# Minibinder designs against a CopG family transcriptional regulator

The target was a CopG family transcriptional regulator from Candidatus Thermoplasmatota; the sequence below may be only one domain of it. Proteins of this family are typically small DNA-binding regulators.

Target: MGRKKDKTNEYNQLSPEELHTHIRKNISIPKYMDAFLYEQNISLSKLVQNAIITRMEEEKETIIKKDVHKEIQDKKARKRLQEERKKNPEFENELKRAKHVLTAYFNAFDDNDTDALHRRKQLMLKEFPEMYVDVLKFEEWYEKNQLRYQRMKNHYDNPIERLIRIKNMFASTTPP

The binder was a 63-residue minibinder with three helices.

Starting design: MKMSSEEVQEFVLQFFSAISSMDAEEQEKYFKRAMKEGKRRGMSPEELKKLKRHYEIRVGVLA

The predicted pose of the binder on its target:
Amino acid sequence: MGRKKDKTNEYNQLSPEELHTHIRKNISIPKYMDAFLYEQNISLSKLVQNAIITRMEEEKETIIKKDVHKEIQDKKARKRLQEERKKNPEFENELKRAKHVLTAYFNAFDDNDTDALHRRKQLMLKEFPEMYVDVLKFEEWYEKNQLRYQRMKNHYDNPIERLIRIKNMFASTTPP
Amino acid sequence: MKMSSEEVQEFVLQFFSAISSMDAEEQEKYFKRAMKEGKRRGMSPEELKKLKRHYEIRVGVLA
């Protein structure tokens, strides 16, 4: 069974109450370990649960560190963007055109207008390869996430914000 | 010596494809190398300026 991703998706749909219910798992341990647990009156179930809790807390710290690093890098990028705007008025014109091209892309995509979609992607490849890469990844992601896209698209009128939100979903295993 | 329009487009596309899977620190290192390589291969000053501008759009707006 394609089991790691399928099981994660299943659990993401459960309520907190359902997530706290116990299941039975069969494990295999050497007899000398079982003898030790028996002699010391140690609950195997509690020992395993405590180890899992410890690992979950370690994972939370790793996620927090990644979030802080991302915020620092985003702040640096915004400062450079601000400096580039001051030096080069062509930057503002390029940003305005990038927004226009991306809007036209999403309009063609949402309308299922295959001919317009092709034209907008070819323009994007030529003028904005940085966005072209992202819309290719979006279209791959969309094949398995159509319902998630339909639920979110009406909340993001700004095409840049919509693309950013979608990109944050690329690593998600949450089911549609 | 300069690159053809098609060669520049392929170089730039490969660059953005490569950094799309990198964290911000890796992207910056790779960008600096790409600017040097593009200059070495014969990208014009205008093409290099455009690459830098689009990199800044990606890291400042699209990231």

The site is almost entirely helical and mixes greasy patches with charge. Target residues A77, L81, F91, L95, M131, V133, L163 and I164 offer nonpolar surface. Around them sit acids (E84, E90, E94, E130, D134) and bases (K70, R78, R80, R85, K99, K137, K167). In the starting design, binder helix 1 lay against target residues L125 to K137, helix 2 reached Q73 and R80, and helix 3 ran across the middle of the site, touching all the other patches.

Structures and outcomes alike were computed, each effect coming from a comparison of modelled interfaces; nothing here was measured. Each design below was built on the running best and compared with it.

## 1. L13F + H54R + I57V + L62I

This design changed one residue in helix 1 and three in helix 3. L13 packed on target L125. H54 packed on F128 and E130 and hydrogen-bonded to E130. I57 sat against F91 and E94. L62 packed on I160, while its backbone hydrogen-bonded to K167.

L13F + H54R + I57V + L62I: probably a worse binder, by prediction, so the starting design stayed the running best. R54 did form a salt bridge with E130, and V57 kept F91 and E94. But F13 moved to V133, I62 touched D134 and K167 instead of I160, and binder K52 lost its salt bridge with E84. The new charge pair probably didn't make up for the contacts lost, though the four changes can't be separated.

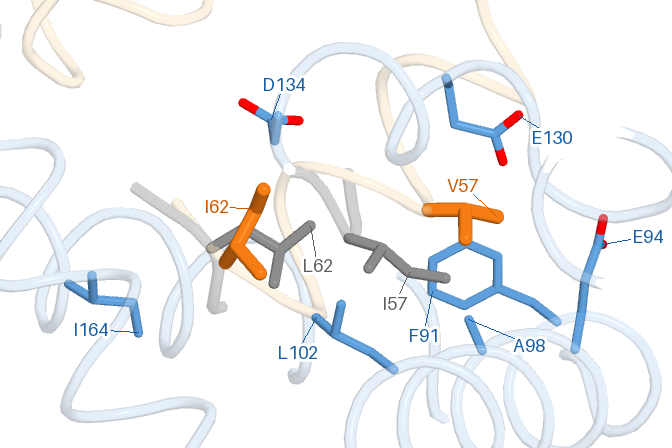
Close-up of L62I and I57V, with the old side chains in gray, the new ones in orange, and target residues F91, E94, A98, L102, E130, D134 and I164 in blue. The close-ups each come from a single predicted structure, whose polar contacts are dashed; a bond that most other predictions lack is treated as absent in the text.

## 2. L13I + R58I

L13 was changed again, this time to a branched side chain of similar size. R58, in helix 3, was among the busiest residues of the interface: it packed on target E130, hydrogen-bonded to that residue's backbone and formed a salt bridge with D134, despite sitting close to the like-charged K167.

Our calculations indicated that L13I + R58I strongly disfavored complex formation with the target, and the running best was unchanged. The modelled complex was too uncertain for new contacts to be read. Isoleucine can't carry a charge or hydrogen-bond through its side chain, so losing the arginine's polar contacts is a likely part of the cause.

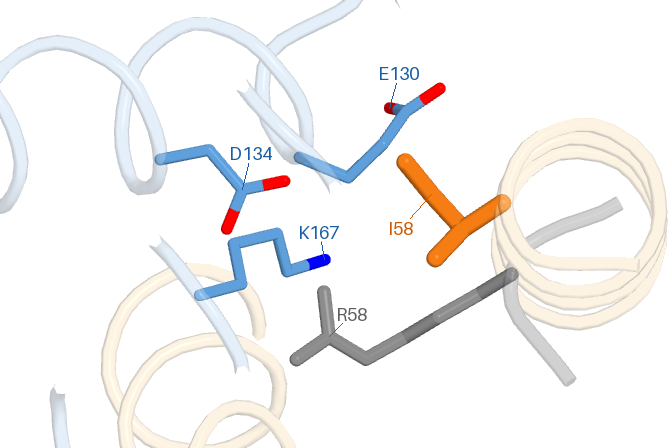
Close-up of R58I, with target residues E130, D134 and K167 drawn.

## 3. F16I + S17I + K49Q + R58N

Here R58 became a shorter polar residue, alongside three other changes. In helix 1, F16 packed on target P129 and E130, and its neighbor S17 made only slight contact with V133. K49, in helix 3, had no lasting contact with the target.

F16I + S17I + K49Q + R58N was predicted to weaken binding to the target by a large margin, and it was not carried forward. Again the model gave no interface firm enough to describe. Asparagine is polar but uncharged, so it could not have replaced the salt bridge with D134; the loss of the F16 ring may have mattered as well.

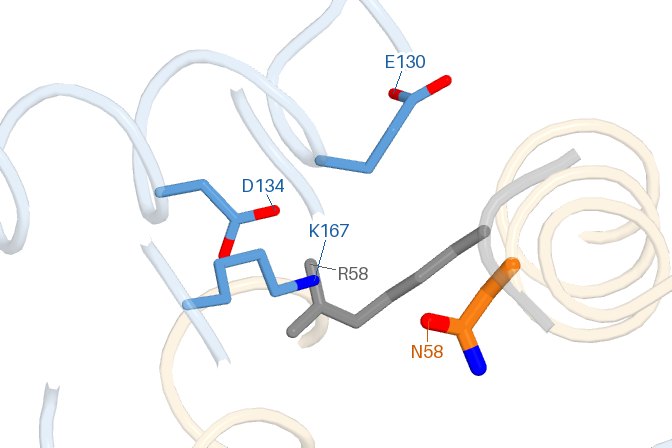
Close-up of R58N, the variant laid onto the earlier design's pose, with target residues E130, D134 and K167 drawn.

## 4. F16H + L62R

F16 still packed on P129 and E130. L62, near the end of helix 3, still packed on I160, with its backbone bonded to K167. This design put a polar ring at the first position and a long, positively charged chain at the second.

Predicted binding affinity following F16H + L62R turned out far lower, and the running best stayed as it was. No reliable contacts could be assigned to either new residue. An arginine at position 62 would put positive charge near target K167, a plausible source of repulsion, but the share due to F16H is unknown.

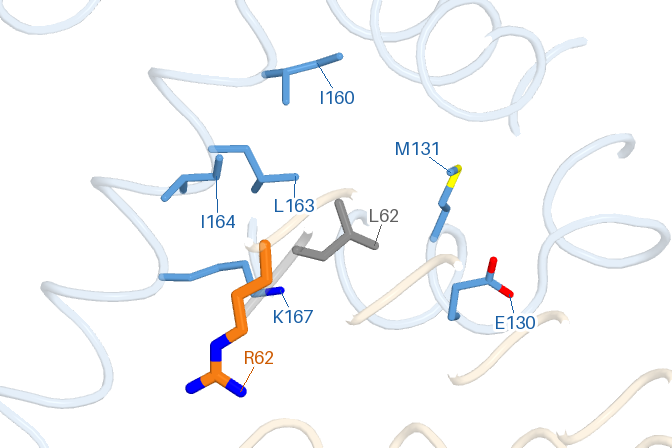
Close-up of L62R, with target residues E130, M131, I160, L163, I164 and K167 drawn.

## 5. R53A + L62I

R53, in the middle of helix 3, formed salt bridges with target E90 and E94 and also packed on F91 and E94. R53A cut that long side chain down to a methyl group. L62I repeated a change already seen in the first design.

R53A + L62I: probably a much worse binder, according to the model, and it was set aside. The new contacts could not be read with confidence. L62I had also been part of the first design, whose predicted loss was smaller, which hints that removing R53 did much of the damage. That comparison is indirect, since the other changes differed.

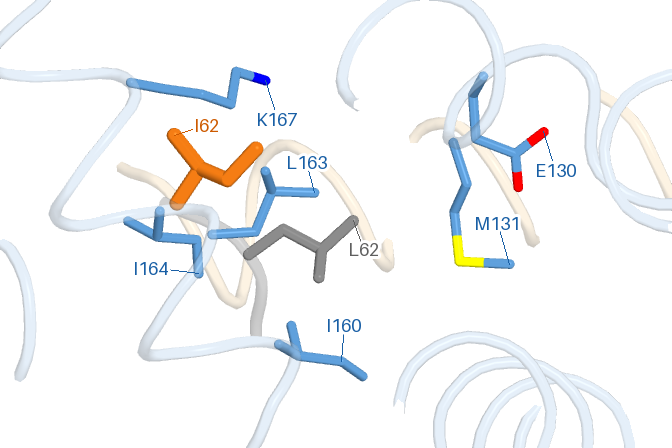
Close-up of L62I, with target residues E130, M131, I160, L163, I164 and K167 drawn.

## 6. F16W

This was a single change, so its effect can be read directly. F16 packed on target P129 and E130 from helix 1, and tryptophan kept the aromatic character while adding bulk.

Our calculations indicated that F16W strongly disfavored complex formation with the target; F16 was retained. W16 touched P129, E130 and V133, and binder residues Q9 and L13 gained contacts too. Elsewhere, though, E28 lost its salt bridge with R80, K52 lost the one with E84, and R58 no longer packed on E130. The larger ring was probably too big to fit without disturbing the rest of the interface.

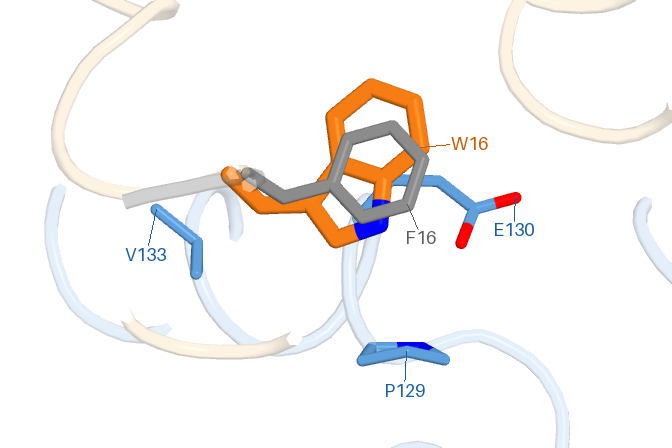
Close-up of F16W, with target residues P129, E130 and V133 drawn.

## 7. V59S + V61I

Both changes were near the end of helix 3. V59 packed on target A77, and V61 packed on L95. One became small and polar, the other gained a carbon.

V59S + V61I was predicted to strengthen binding to the target, and it became the running best. S59 had no lasting contact in this model, while I61 reached M131 instead of L95. K52 lost its salt bridge with E84, so the gain came in spite of that. The longer nonpolar side chain at 61 may have suited M131, but the two changes were never tested apart.

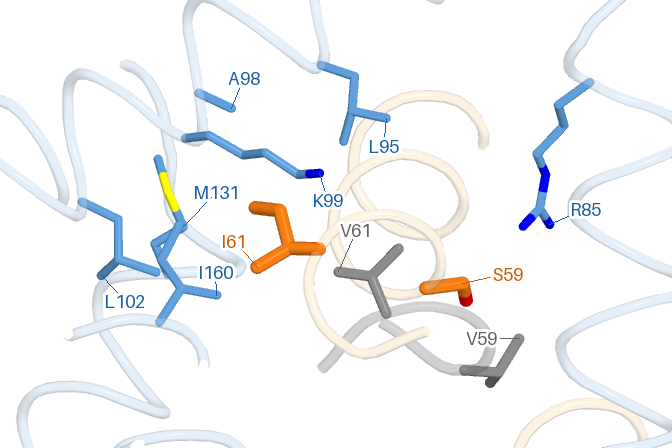
Close-up of V61I and V59S, with target residues R85, L95, A98, K99, L102, M131 and I160 drawn.

## 8. G60A

G60 lay between the two positions just changed and made only slight contact with target Q82, L95 and K99. The change added a single methyl group.

Predicted binding affinity following G60A turned out higher, and the design became the running best. A60 packed on F91 and L95, while binder R53 gained packing on F91 and I61 on K99. As a lone change it gets the credit: the methyl filled nonpolar space, and alanine also favors a helix more than glycine does, which probably helped.

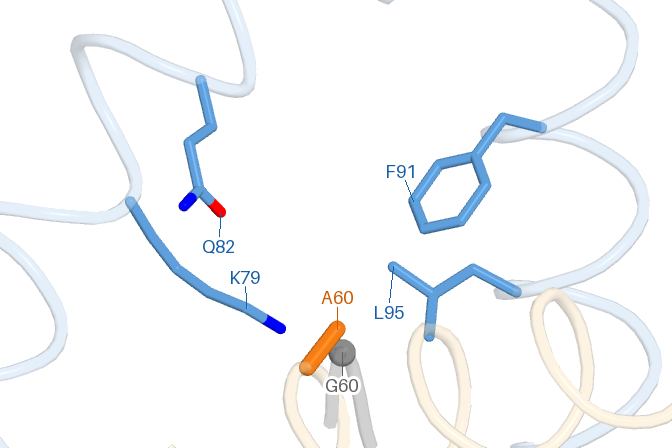
Close-up of G60A, with target residues K79, Q82, F91 and L95 drawn.

## 9. E56L

In the running best, E56 packed on target F91 from helix 3. This single change exchanged an acidic side chain for a nonpolar one of moderate size.

E56L: probably a neutral change, by computation, and the running best kept E56. L56 packed on L81, E84 and F91, a wider set than before. The extra nonpolar contact may have been offset by the loss of a charge that had some value near this mixed surface, but the contacts alone don't settle it.

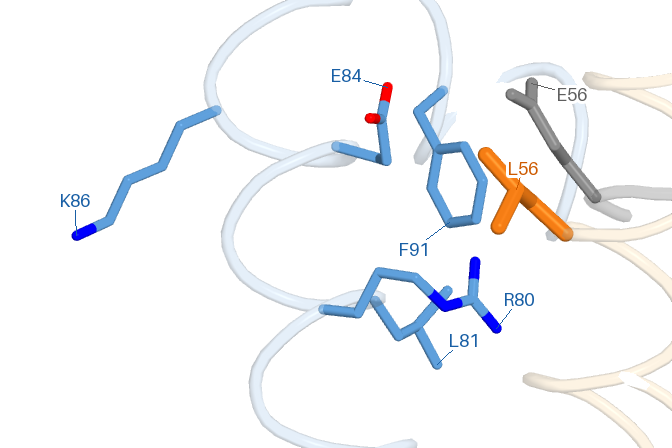
Close-up of E56L, with target residues R80, L81, E84, K86 and F91 drawn.

## 10. Q9M

Q9, near the start of helix 1, made only slight contact with target L125. Methionine offered a flexible nonpolar chain in its place.

Our calculations indicated that Q9M was neutral toward complex formation with the target, and it was not adopted. M9 came near L125, K126 and P129, but only lightly. With so little contact before or after, a small effect is unsurprising.

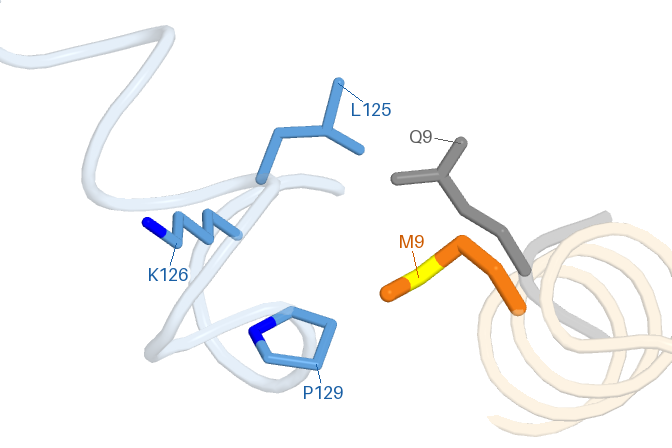
Close-up of Q9M, with target residues L125, K126 and P129 drawn.

## 11. A60M

A60, carried over from the earlier glycine replacement, packed on target F91 and L95. This design tried a much longer nonpolar side chain there.

A60M was predicted to leave binding to the target about unchanged, so A60 stayed. M60 packed on L81, R85 and L95 but gave up F91, and binder L62 gained contact with M131. The added reach seems to have traded one nonpolar contact for others without net benefit.

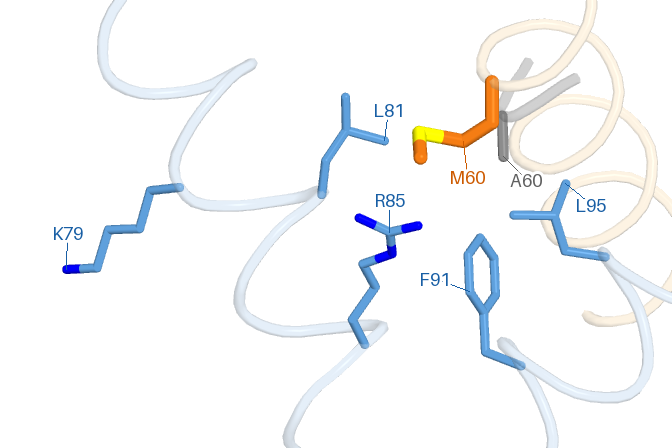
Close-up of A60M, with target residues K79, L81, R85, F91 and L95 drawn.

## 12. K2S + H54K + S59V + A63S

K2 and A63, in the loose ends of the binder, had no lasting contact, and neither did S59. H54 packed on target P129 and E130 and hydrogen-bonded to E130.

Predicted binding affinity following K2S + H54K + S59V + A63S turned out about the same, and the running best did not move. K54 formed a salt bridge with E130 and hydrogen-bonded to the backbone of E127. V59 made slight contact with A77 and L81, and S63 packed on R78. Meanwhile F16 lost V133 and I61 lost K99. The new charge pair was probably balanced by these losses.

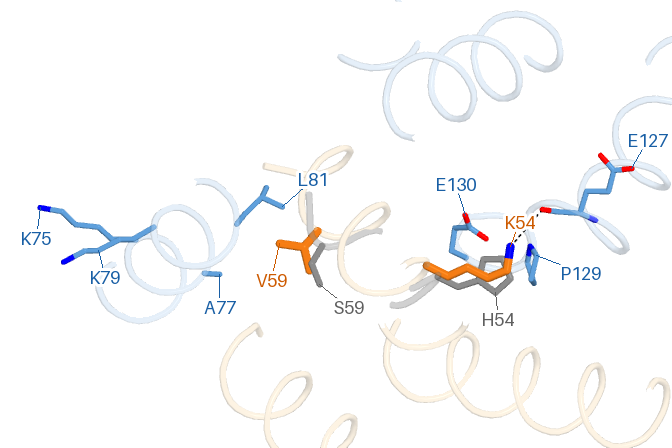
Close-up of H54K and S59V, with target residues K75, A77, K79, L81, E127, P129 and E130 drawn.

## 13. A24P + E25A + R53M + E56L

A24 and E25, at the start of helix 2, had no lasting contact with the target. In helix 3, R53 packed on F91 and E94 and held a salt bridge with E94, while E56 packed on F91. E56L had already been tried alone.

A24P + E25A + R53M + E56L: probably a better binder, by prediction, and it became the running best. P24 packed on D74 and R78. A25 packed on Q73 and D74, with its backbone hydrogen-bonded to D74, and binder D23 gained a salt bridge with K70. M53 packed on N88, E90 and F91, and L56 on E84, R85 and F91. Removing the negative charge of E25 near D74 probably helped helix 2 settle there. E56L had looked neutral alone, so it is unlikely to explain the gain by itself.

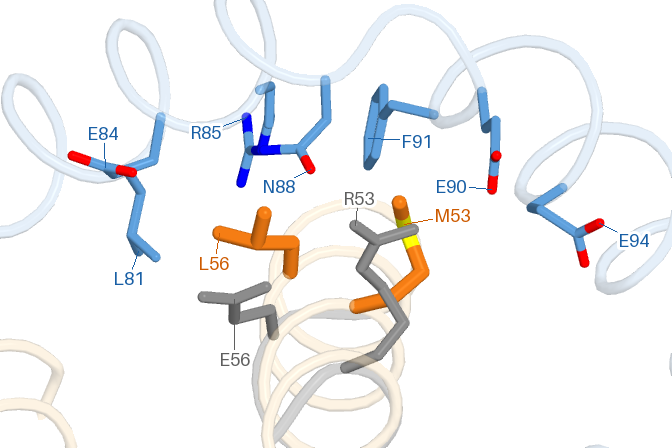
Close-up of E56L and R53M, with target residues L81, E84, R85, N88, E90, F91 and E94 drawn.

## 14. A25E + M53R + H54R + S59V

This design restored the earlier residues at 25, 53 and 59 and added H54R. A25 and M53 held the contacts just described. H54 packed on P129 and E130 with a hydrogen bond to E130, and S59 now packed on L81 and hydrogen-bonded to R85.

Our calculations indicated that A25E + M53R + H54R + S59V disfavored complex formation with the target, and none of it was kept. R53 regained its salt bridge with E94, and R54 formed one with E130. But E25 made only slight contact with Q73, D23 lost K70, and V59 made only light contact with A77. Returning a negative charge close to D74 is a likely contributor, though not an isolated one.

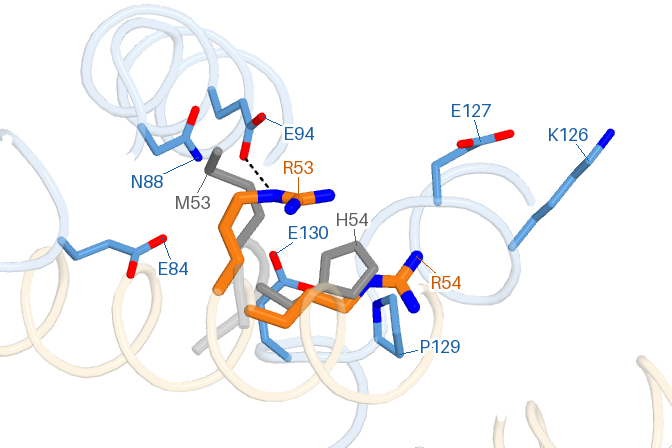
Close-up of H54R and M53R, with target residues E84, N88, E94, K126, E127, P129 and E130 drawn.

## 15. S17R

S17, in helix 1, made slight contact with target V133 and K137. The single change replaced its short side chain with a long, positively charged one.

S17R was predicted to leave binding to the target about unchanged, and S17 remained. R17 packed on V133 but found no acidic partner, so its charge probably earned nothing.

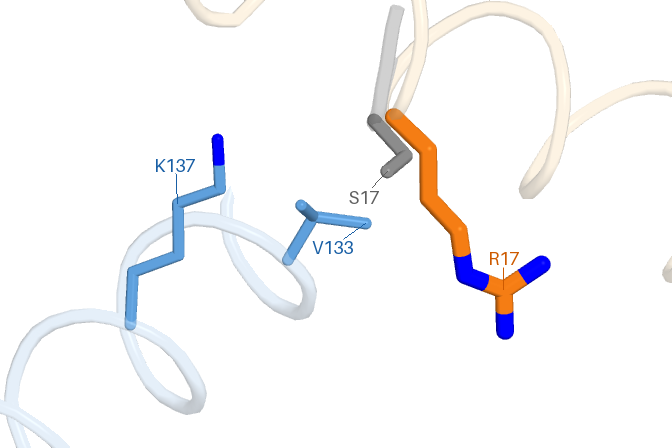
Close-up of S17R, with target residues V133 and K137 drawn.

## 16. M53G + Y55A + I57Y + I61M

All four changes fell in helix 3. M53 packed on N88, E90 and F91, and Y55 on L81. I57 touched F91, E94, L95 and E130, and I61 touched L95, K99 and M131.

Predicted binding affinity following M53G + Y55A + I57Y + I61M turned out far lower, and the running best was kept. The whole binder shifted on the target. G53 had no lasting contact and A55 only a slight one; Y57 hydrogen-bonded to D134 but left F91, and M61 moved to L163 and I164. D23 also lost its salt bridge with K70. Stripping two large side chains from the middle of the interface probably loosened it, but no single change can be blamed.

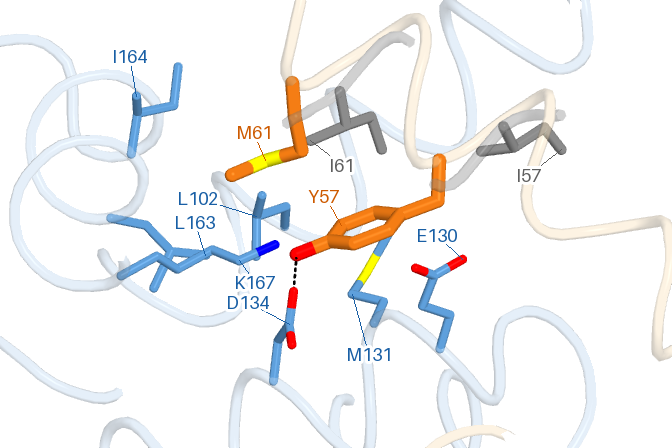
Close-up of I57Y and I61M, with target residues L102, E130, M131, D134, L163, I164 and K167 drawn.

## 17. H54A

H54 packed on P129 and E130 and hydrogen-bonded to E130. This single change removed the imidazole ring altogether.

H54A: probably a neutral change, in the model's estimate, and H54 stayed in the running best. A54 still packed on E130, but the hydrogen bond was gone, as was I57's contact with E130. That polar contact was probably worth little overall.

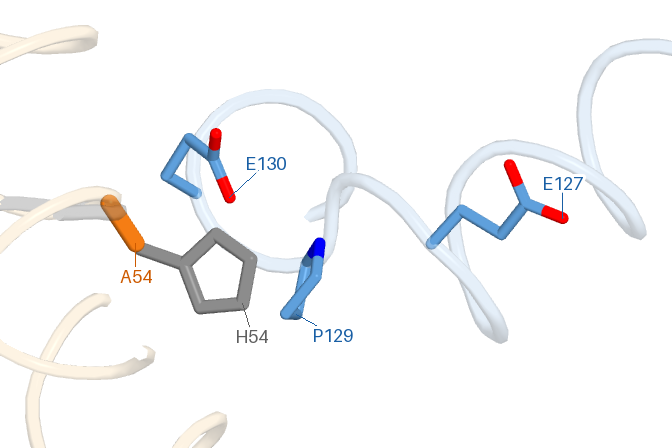
Close-up of H54A, with target residues E127, P129 and E130 drawn.

## 18. L13F + F16L + Y55F + L56Q

L13 packed on L125 and P129, and F16 on E130 and V133. Y55 packed on L81, and L56 on E84, R85 and F91.

Our calculations indicated that L13F + F16L + Y55F + L56Q disfavored complex formation with the target, so the running best stood. F13 moved to Y132 and V133, L16 touched P129 and E130, F55 lost its lasting contact, and Q56 kept only E84 and F91. Q9 and V12 also lost their contacts with L125 and P129. Swapping the sizes of the side chains at 13 and 16 probably upset the packing of helix 1, though the helix 3 changes may share the cause.

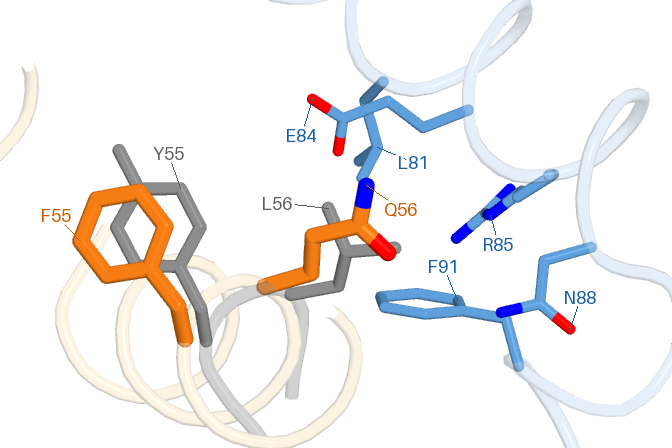
Close-up of L56Q and Y55F, with target residues L81, E84, R85, N88 and F91 drawn.

## The final design

The overall best was the design from section 13, carrying A24P, E25A, R53M, E56L, V59S, G60A and V61I. It was predicted to be far better than the start, with a confidently modelled interface. Whether it binds in reality is unknown.

Final design: MKMSSEEVQEFVLQFFSAISSMDPAEQEKYFKRAMKEGKRRGMSPEELKKLKMHYLIRSAILA

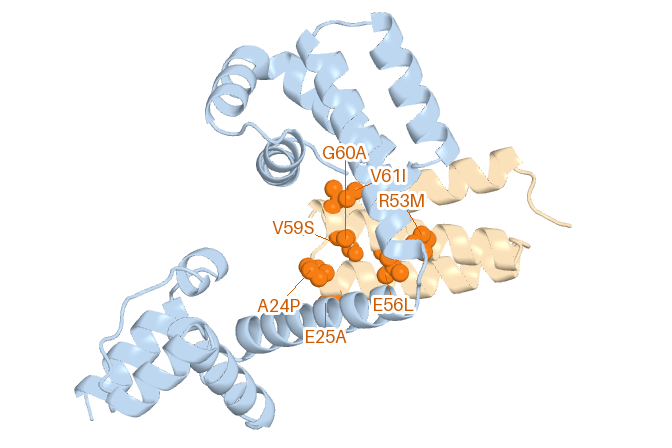
The whole final complex, with the target in pale blue, the binder in pale orange, and the side chains that differ from the start as orange spheres.

## What this target wants from a binder

The predictions favor a helix 1 that presents nonpolar side chains of the right size to target residues L125 to V133. Phenylalanine at 16 is the clearest case: tryptophan alone was strongly disfavored, and isoleucine, histidine and leucine all appeared in losing combinations. Leucine at 13 also looks worth keeping, though its replacements were never tested alone. Positions 9 and 17 tolerated change and offer little leverage.

At the start of helix 2, the predictions favor small, uncharged residues beside D74, with D23 free to pair with K70. Proline at 24 and alanine at 25 arrived together, so their shares are unknown, but a glutamate at 25 is best avoided.

Helix 3 carries most of the interface. Position 53 wants a long side chain that reaches F91: arginine and methionine both served, while alanine and glycine fell in strongly losing combinations. Position 60 wants at least a methyl group against F91 and L95, and more length brought nothing extra. Isoleucine at 57 and 61 and leucine at 62 suit the nonpolar patches, with the caution that their replacements always came in groups. Arginine at 58 appears valuable for its salt bridge with D134, since both uncharged replacements belonged to strongly losing designs. Position 54 is forgiving, as even alanine was neutral there, and new charge pairs with E130 brought no visible gain.

Overall, the predictions favor well-fitted nonpolar contact first, with charges placed where an opposite partner waits. They warn against oversized rings at 16, lost side chains in the middle of helix 3, and acids next to D74.